The target is a Cro/CI family transcriptional regulator from Comamonadaceae.

Target sequence: MKPSALLAYFGSQAAIARTLGCSQPSVNEWFEKDSVPEGRQYQAQLATNGELVADRPADRAAALGLSPGGAAHCLSPSVSEGAHA

Starting nanobody (VHH) binder, numbered sequentially along the chain: EVKLVESGGGLVQPGGSLRLSCAASGSTETPNRMGWYRQTPGKQRDLVADILKFGFPDYGDSVKGRFTISRDNTKNTVYLQMNSLKPEDTAVYYCYGYFYGFRNYWGQGTQVTVSS

Folding the sequences together gives this model.
Amino acid sequence: MKPSALLAYFGSQAAIARTLGCSQPSVNEWFEKDSVPEGRQYQAQLATNGELVADRPADRAAALGLSPGGAAHCLSPSVSEGAHA
Amino acid sequence: EVKLVESGGGLVQPGGSLRLSCAASGSTETPNRMGWYRQTPGKQRDLVADILKFGFPDYGDSVKGRFTISRDNTKNTVYLQMNSLKPEDTAVYYCYGYFYGFRNYWGQGTQVTVSS
């Protein structure tokens, strides 16, 4: 998300700072750069129950000019049919 | 038109308890943030407590551990449980509501007096 989305959701830079546990000068720097640090984006996503969504790693990599390449998915292939819990 | 209506203020002895309530009416939208500020004569309003739509309470330092904020989104109502009250808690308590997109509302205030 962008700093403007935080501002509209939380109402003020002071409210953003209180909610995320950071200084208001730090929040102001995000508005100057038009960028929210990755960790702070995840904090905001949690605080808003997903009504604000952090930028995806692929979208961040694409924005930096990096290849979105090579997801080595070490996922277990067992989506068990009929499995409970 | 959104209105905030406070209730539950009054006179209580030191060490006593009160429970404040504030209901937002005039909208079906759930406020993103609701809470309480307090003011003594000649001073600015200070944050007592607030809470986001889905939780995450925050408290002023002087009330941590004594006050508990909660909300019921089905009633657009915020509650403040005030325990172990001290004379220093004497103030007018204002309900506050923030709706998405910079729509801010204040209640008319309710007096809380802690005195023997």

The structures and binding effects described here, however plausible, are computed rather than measured.

In the starting binder, Arg33→Val with Phe54→Tyr would impair recognition of the target. True? Not true; recognition is predicted to improve, and this candidate becomes the incumbent, the design on which further substitutions are made. In CDR1, Arg33 hydrogen-bonds to target Thr19 but sits near the like-charged target Arg18. Valine gives up both bond and charge, and only grazes target Phe10. In CDR2, Tyr54 keeps the ring's packing against target Thr48, Asn49 and Glu51 and adds a hydrogen bond to that glutamate. Reduced repulsion, the new bond or both may outweigh some packing lost elsewhere.

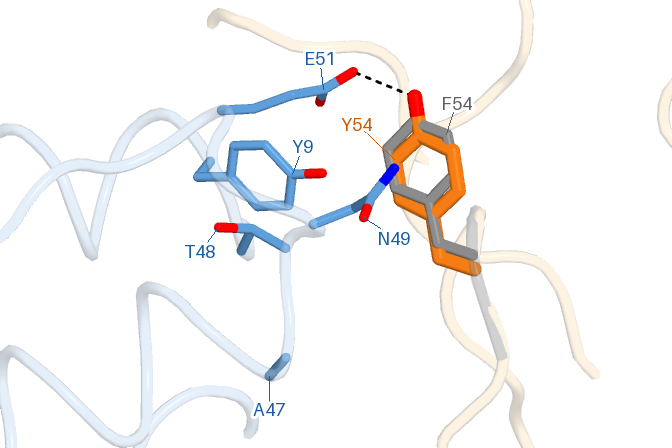
Phe54→Tyr near target Thr48, Asn49 and Glu51, with the old side chain gray, the new one orange and target residues blue. The close-ups each come from a single predicted structure, whose polar contacts are dashed; some don't hold up in repeat predictions, and the text doesn't count them.

Could you advise whether Lys53→Asn weakens or strengthens the binder's grip? It greatly weakens the predicted grip. Lys53 in CDR2 forms a salt bridge with target Glu51, whereas the shorter, neutral asparagine only brushes target Tyr9 and Glu51. The position appears to need a positive charge with enough reach.

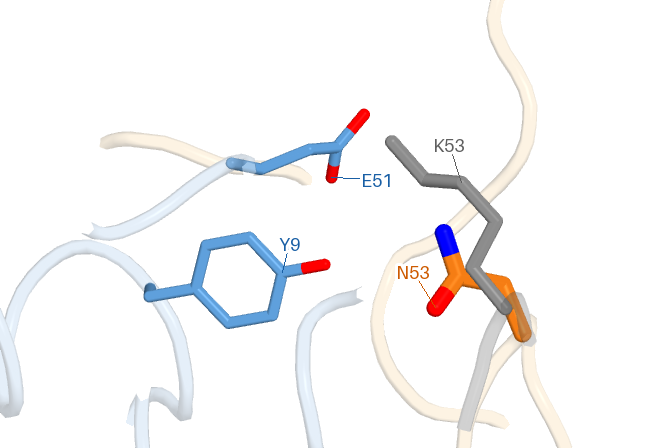
Lys53→Asn beside target Tyr9 and Glu51.

True or false: relative to the incumbent, Tyr54→Leu with Phe102→Ile would favor binding. False; the pair is predicted to disfavor it strongly. Tyr54 hydrogen-bonds to target Glu51, and Phe102 in CDR3 rests against target Leu7 and Ala8. Losing either ring could matter, but the candidate cannot be placed reliably on the target, so its contacts are unknown.

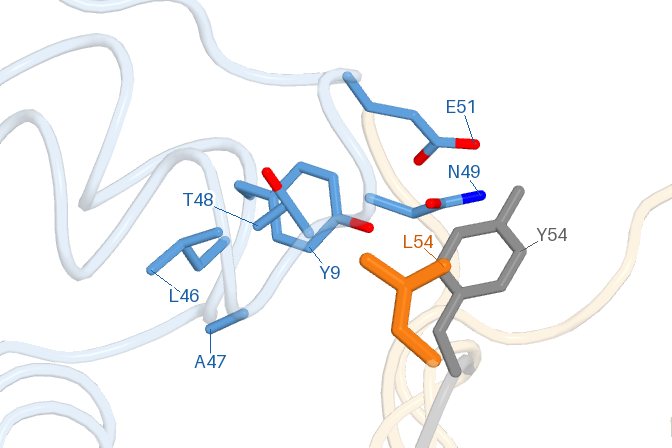
Tyr54→Leu overlaid on the incumbent's pose, near target Thr48, Asn49 and Glu51.

Should we expect Leu52→Ile with Tyr100→Ser to boost binding? No, expect a decline. In CDR2, Ile52 keeps leucine's contact with target Phe10 and adds target Ala47. In CDR3, however, the small Ser100 scarcely reaches target Ala8 and Tyr9, which the tyrosine covers. That lost packing is the likelier cause, though the substitutions are not tested separately.

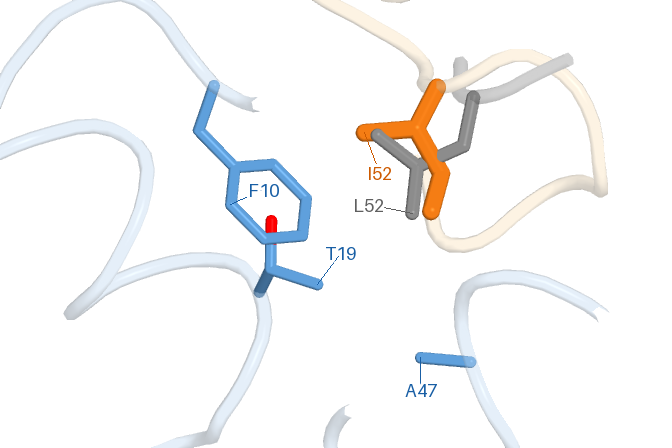
Leu52→Ile among target Phe10, Thr19 and Ala47.

Asp50→Glu would impair recognition of the target. True? Not true; modelled recognition improves, and this candidate becomes the incumbent. Either acid at this CDR2 position forms a salt bridge with target Arg18, so the contacts alone do not explain the gain. Glutamate's extra methylene may let the charges meet more comfortably.

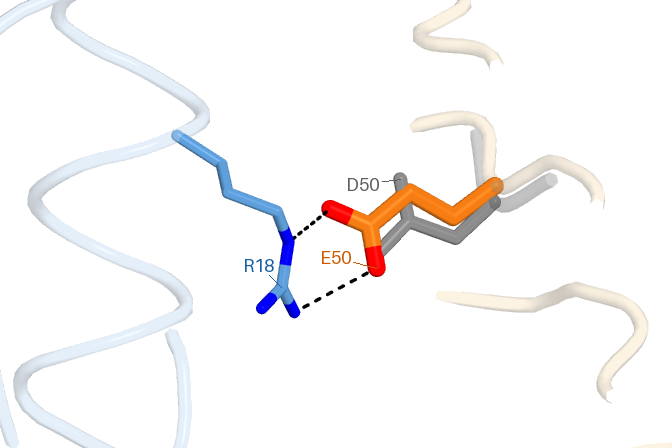
Asp50→Glu beside target Arg18.

Does Thr30→Ile with Asp58→Met weaken or strengthen the grip? It strengthens the computed grip, and both substitutions join the incumbent. Position 30 in CDR1 makes no lasting target contact with either side chain. In CDR2, Asp58, originally salt-bridged to target Arg18, by now only skims it, while methionine lies against target Arg18 and Thr19. Binder Phe56 also gains contact with that threonine, although Tyr54 loses target Thr48. Trading an underused charge for nonpolar packing plausibly helps, but Ile30 may contribute indirectly.

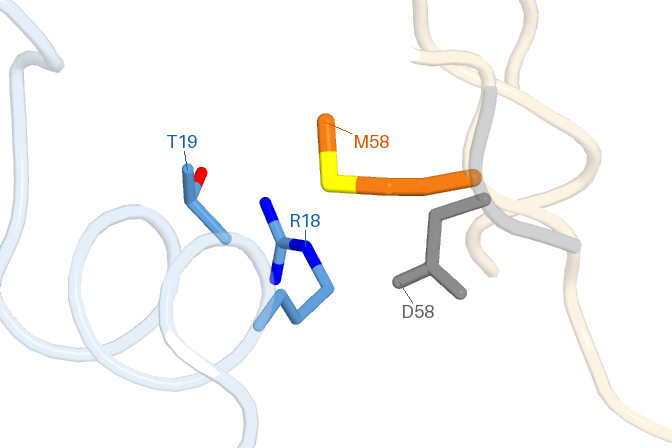
Asp58→Met beside target Arg18 and Thr19.

True or false: Glu50→Asp with Tyr98→Val would favor binding. False; predicted binding falls sharply. Tyr98 in CDR3 spans target Ala8 through Gly11 and hydrogen-bonds to that alanine's backbone, whereas valine loses the bond and hardly meets the surface. Asp50 keeps its salt bridge but reverses an earlier gain, and binder Phe56 and Met58 lose their packing against target Thr19. Both substitutions probably cost something.

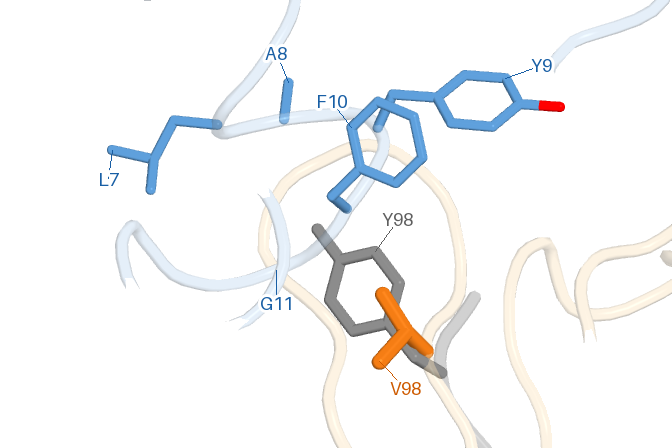
Tyr98→Val beside target Leu7 through Gly11.

Should we expect a boost from Tyr54→Asn with Met58→Thr? No, expect a steep decline in binding. Asn54 hydrogen-bonds to the backbone of target Ala47, in place of tyrosine's contacts with target Asn49 and Glu51. Thr58 makes only glancing contact with target Arg18 and Thr19. Both replacements seem too short to cover the same surface.

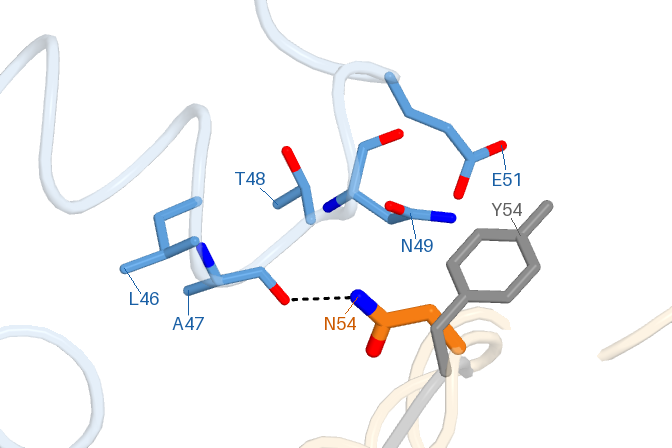
Tyr54→Asn near target Ala47, Asn49 and Glu51.

Glu50→Ile with Tyr100→Asn would impair recognition. True? True, recognition is predicted to suffer badly. Isoleucine cannot form a salt bridge with target Arg18, and asparagine lacks the ring that covers target Ala8 and Tyr9. No dependable pose emerges, so these explanations rest on the incumbent's contacts.

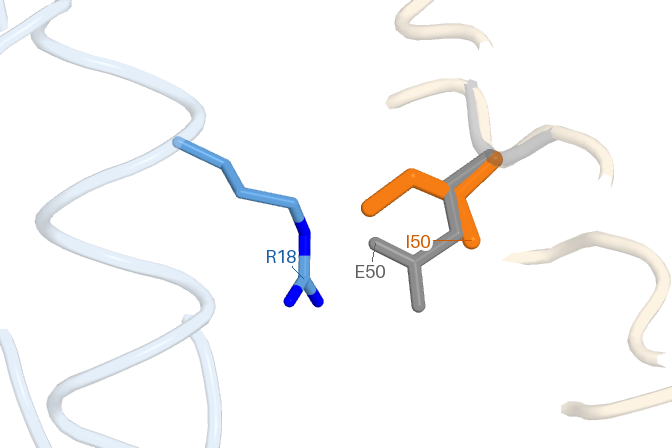
Glu50→Ile overlaid on the incumbent's pose, beside target Arg18.

Would Lys53→Tyr with Tyr54→Arg loosen or tighten the grip? It loosens the modelled grip considerably. Both original residues engage target Glu51, by salt bridge and hydrogen bond respectively. The candidate's bound arrangement is uncertain, but the result suggests that the positive charge and the ring cannot simply trade places.

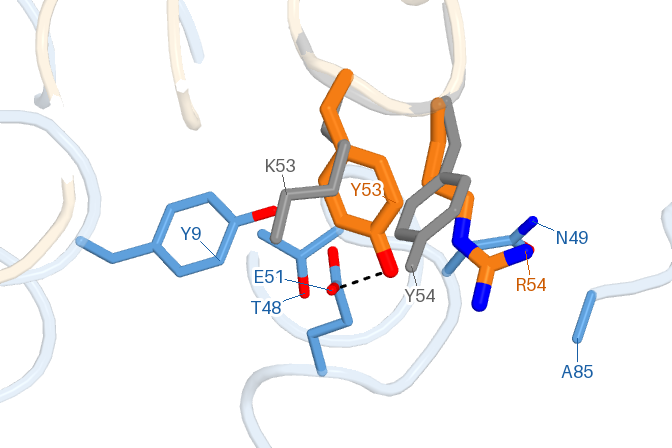
Lys53→Tyr and Tyr54→Arg with target Tyr9, Thr48, Asn49 and Glu51.

True or false: Tyr54→Gln would favor binding. False; it is predicted to disfavor it. Glutamine hydrogen-bonds to target Tyr9, Glu51 and the Thr48 backbone, and lies against target Thr48 and Asn49. Yet binder positions 53 and 54 no longer pack against target Glu51, and Phe56 loses target Thr19. Added hydrogen bonds apparently do not make up for the fit of an aromatic ring.

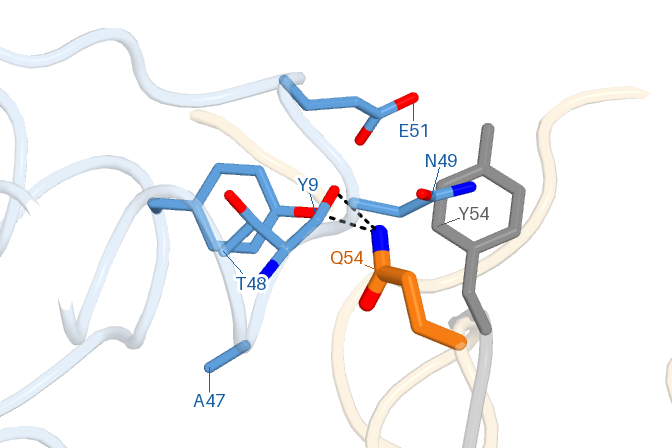
Tyr54→Gln among target Tyr9, Thr48, Asn49 and Glu51.

Should we expect Asn32→Tyr to boost binding? No, expect a large drop. Asn32 in CDR1 nestles against target Tyr9 and hydrogen-bonds to its backbone. A bulky ring may not fit there, though the candidate yields no trustworthy pose to confirm this.

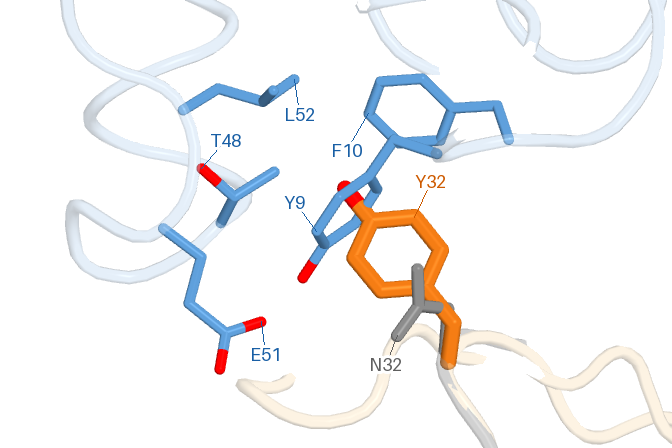
Asn32→Tyr overlaid on the incumbent's pose, near target Tyr9, Phe10 and Glu51.

Asn32→Asp with Leu52→Thr would impair recognition. True? True, computed recognition is much poorer. Aspartate lacks the amide that can donate a hydrogen bond to the backbone of target Tyr9, and threonine offers target Phe10 and Ala47 less nonpolar surface than leucine. With the complex unresolved, either loss could be responsible.

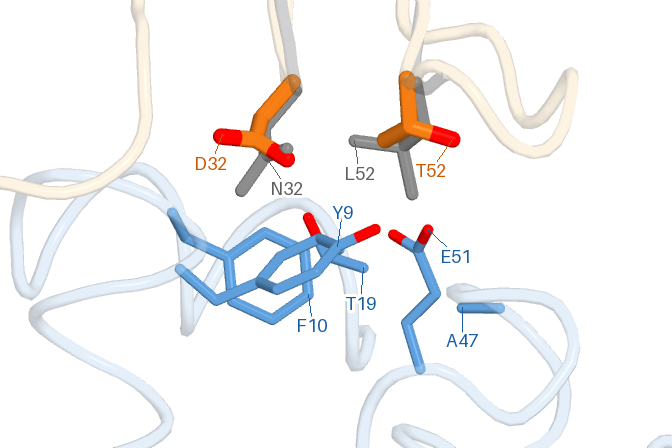
Asn32→Asp and Leu52→Thr overlaid on the incumbent's pose, near target Tyr9, Phe10 and Ala47.

Could you say whether Gly101→Asp with Phe102→Gly weakens or strengthens the grip? It weakens the predicted grip. Position 101 in CDR3 keeps its hydrogen bond to target Ala8, which runs from backbone to backbone. Gly102, however, has no side chain to lay against target Leu7 and Ala8, making the missing ring the more likely cause.

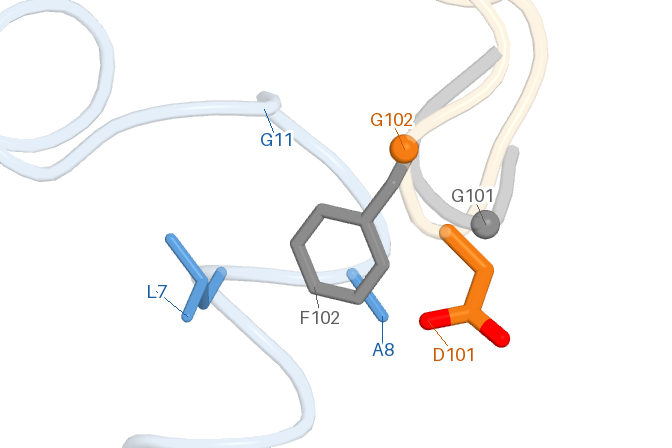
Gly101→Asp and Phe102→Gly beside target Leu7, Ala8 and Gly11.

True or false: relative to the incumbent, Glu50→Tyr would favor binding. False; modelled binding is far worse. The acid paired with target Arg18 gives way to a large, neutral ring. Lost charge, added bulk or both may be at fault, since no reliable placement is found to distinguish them.

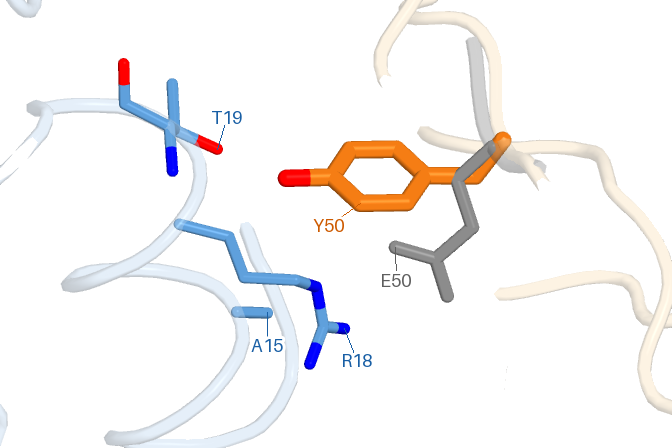
Glu50→Tyr overlaid on the incumbent's pose, near target Ala15, Arg18 and Thr19.

Is a boost likely if Glu50→Tyr comes with Gly101→Ser? No, expect binding to fall steeply. Serine could in principle keep glycine's backbone bond to target Ala8, but the pose is again uncertain. Tyr50, which removes the salt bridge to target Arg18, fares very poorly alone, so little can be concluded about Ser101.

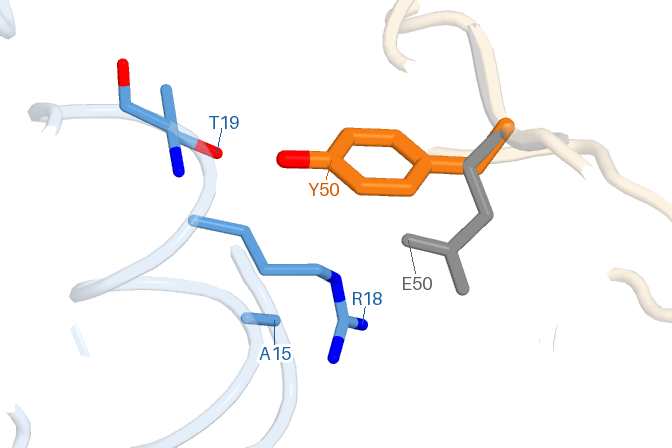
Glu50→Tyr from this pair, overlaid on the incumbent's pose near target Ala15, Arg18 and Thr19.

Leu52→Tyr with Tyr100→Arg would impair recognition. True? True, and the predicted impairment is large. Tyr52 keeps target Phe10 but exchanges target Ala47 for Thr19, while Arg100 keeps target Tyr9 and loses Ala8. Binder Lys53 also loses its packing against target Glu51, though Tyr54 regains target Thr48. The more polar replacements may suit these largely nonpolar patches poorly, but their effects cannot be separated.

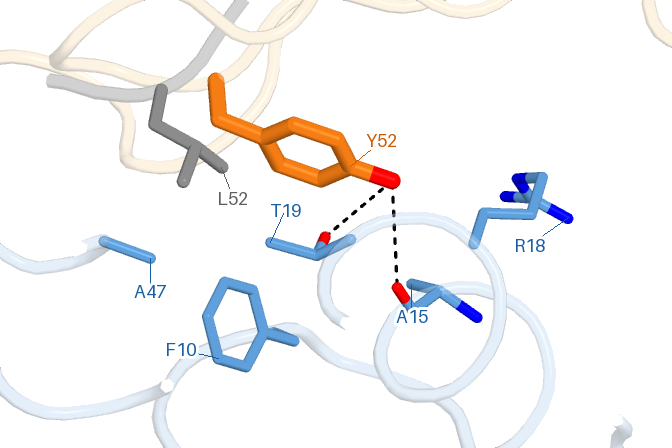
Leu52→Tyr among target Phe10, Thr19 and Ala47.

Does Asn32→Trp with Tyr98→Val weaken or strengthen the grip? It severely weakens the computed grip. The pair removes side chains that hydrogen-bond to the target backbone at Tyr9 and Ala8. No convincing pose results, but the outcome agrees with earlier candidates carrying a ring at position 32 or valine at 98.

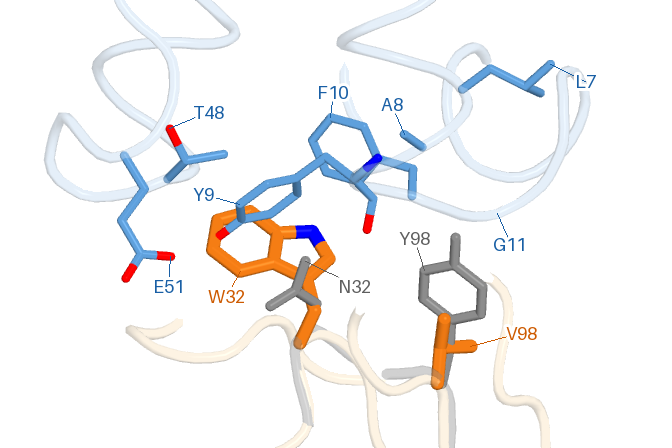
Asn32→Trp and Tyr98→Val overlaid on the incumbent's pose, near target Leu7 through Gly11.

True or false: Leu52→Val with Tyr98→Asp would favor binding. False; binding is predicted to be much weaker. Leu52 and Tyr98 both press against target Phe10. Shrinking both and bringing a charge to that patch probably spoils the packing, although the new contacts cannot be modelled with confidence.

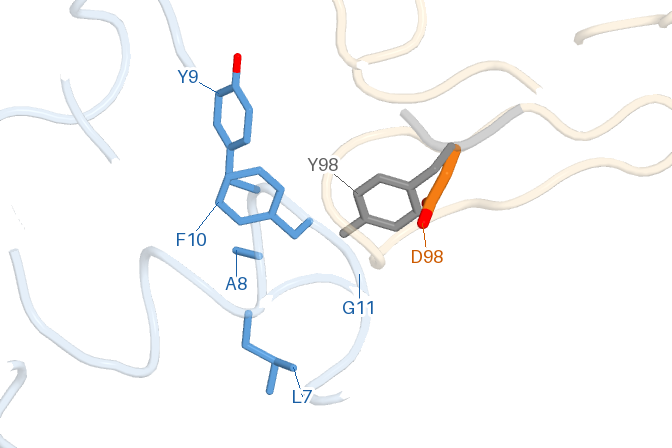
Tyr98→Asp overlaid on the incumbent's pose, beside target Leu7 through Gly11.

The best design overall carries Thr30→Ile, Arg33→Val, Asp50→Glu, Phe54→Tyr and Asp58→Met. Its predicted binding is far better than that of the starting nanobody, with moderate confidence in the modelled interface.

Final sequence: EVKLVESGGGLVQPGGSLRLSCAASGSTEIPNVMGWYRQTPGKQRDLVAEILKYGFPMYGDSVKGRFTISRDNTKNTVYLQMNSLKPEDTAVYYCYGYFYGFRNYWGQGTQVTVSS

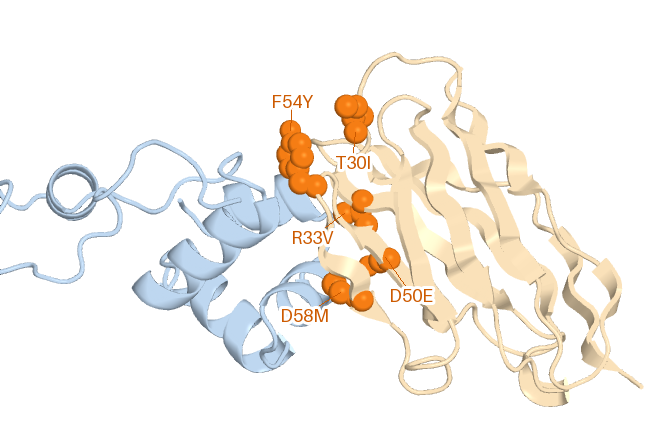
The final complex, with the target pale blue, the binder pale orange and side chains that differ from the start as orange spheres.

Against this target, the predictions favor aromatic cover over target Leu7 through Gly11, supplied by binder Tyr98, Tyr100 and Phe102. Binder Asn32, Tyr98 and Gly101 hydrogen-bond to the backbone of the same stretch, and the aliphatic Leu52 sits against target Phe10 and Ala47. They also favor matched charges on long side chains: Glu50 for target Arg18 and Lys53 for target Glu51, with Tyr54 offering that glutamate both a ring and a hydroxyl. On the evidence of paired substitutions only, they prefer a neutral residue at binder position 33 and a flexible, nonpolar one at 58, beside target Arg18 and Thr19.

The predictions argue against a bulky ring at binder position 32, removing the charge at 50 or 53, and trading the interface's aromatic rings for smaller or charged side chains, even where the replacement makes new hydrogen bonds.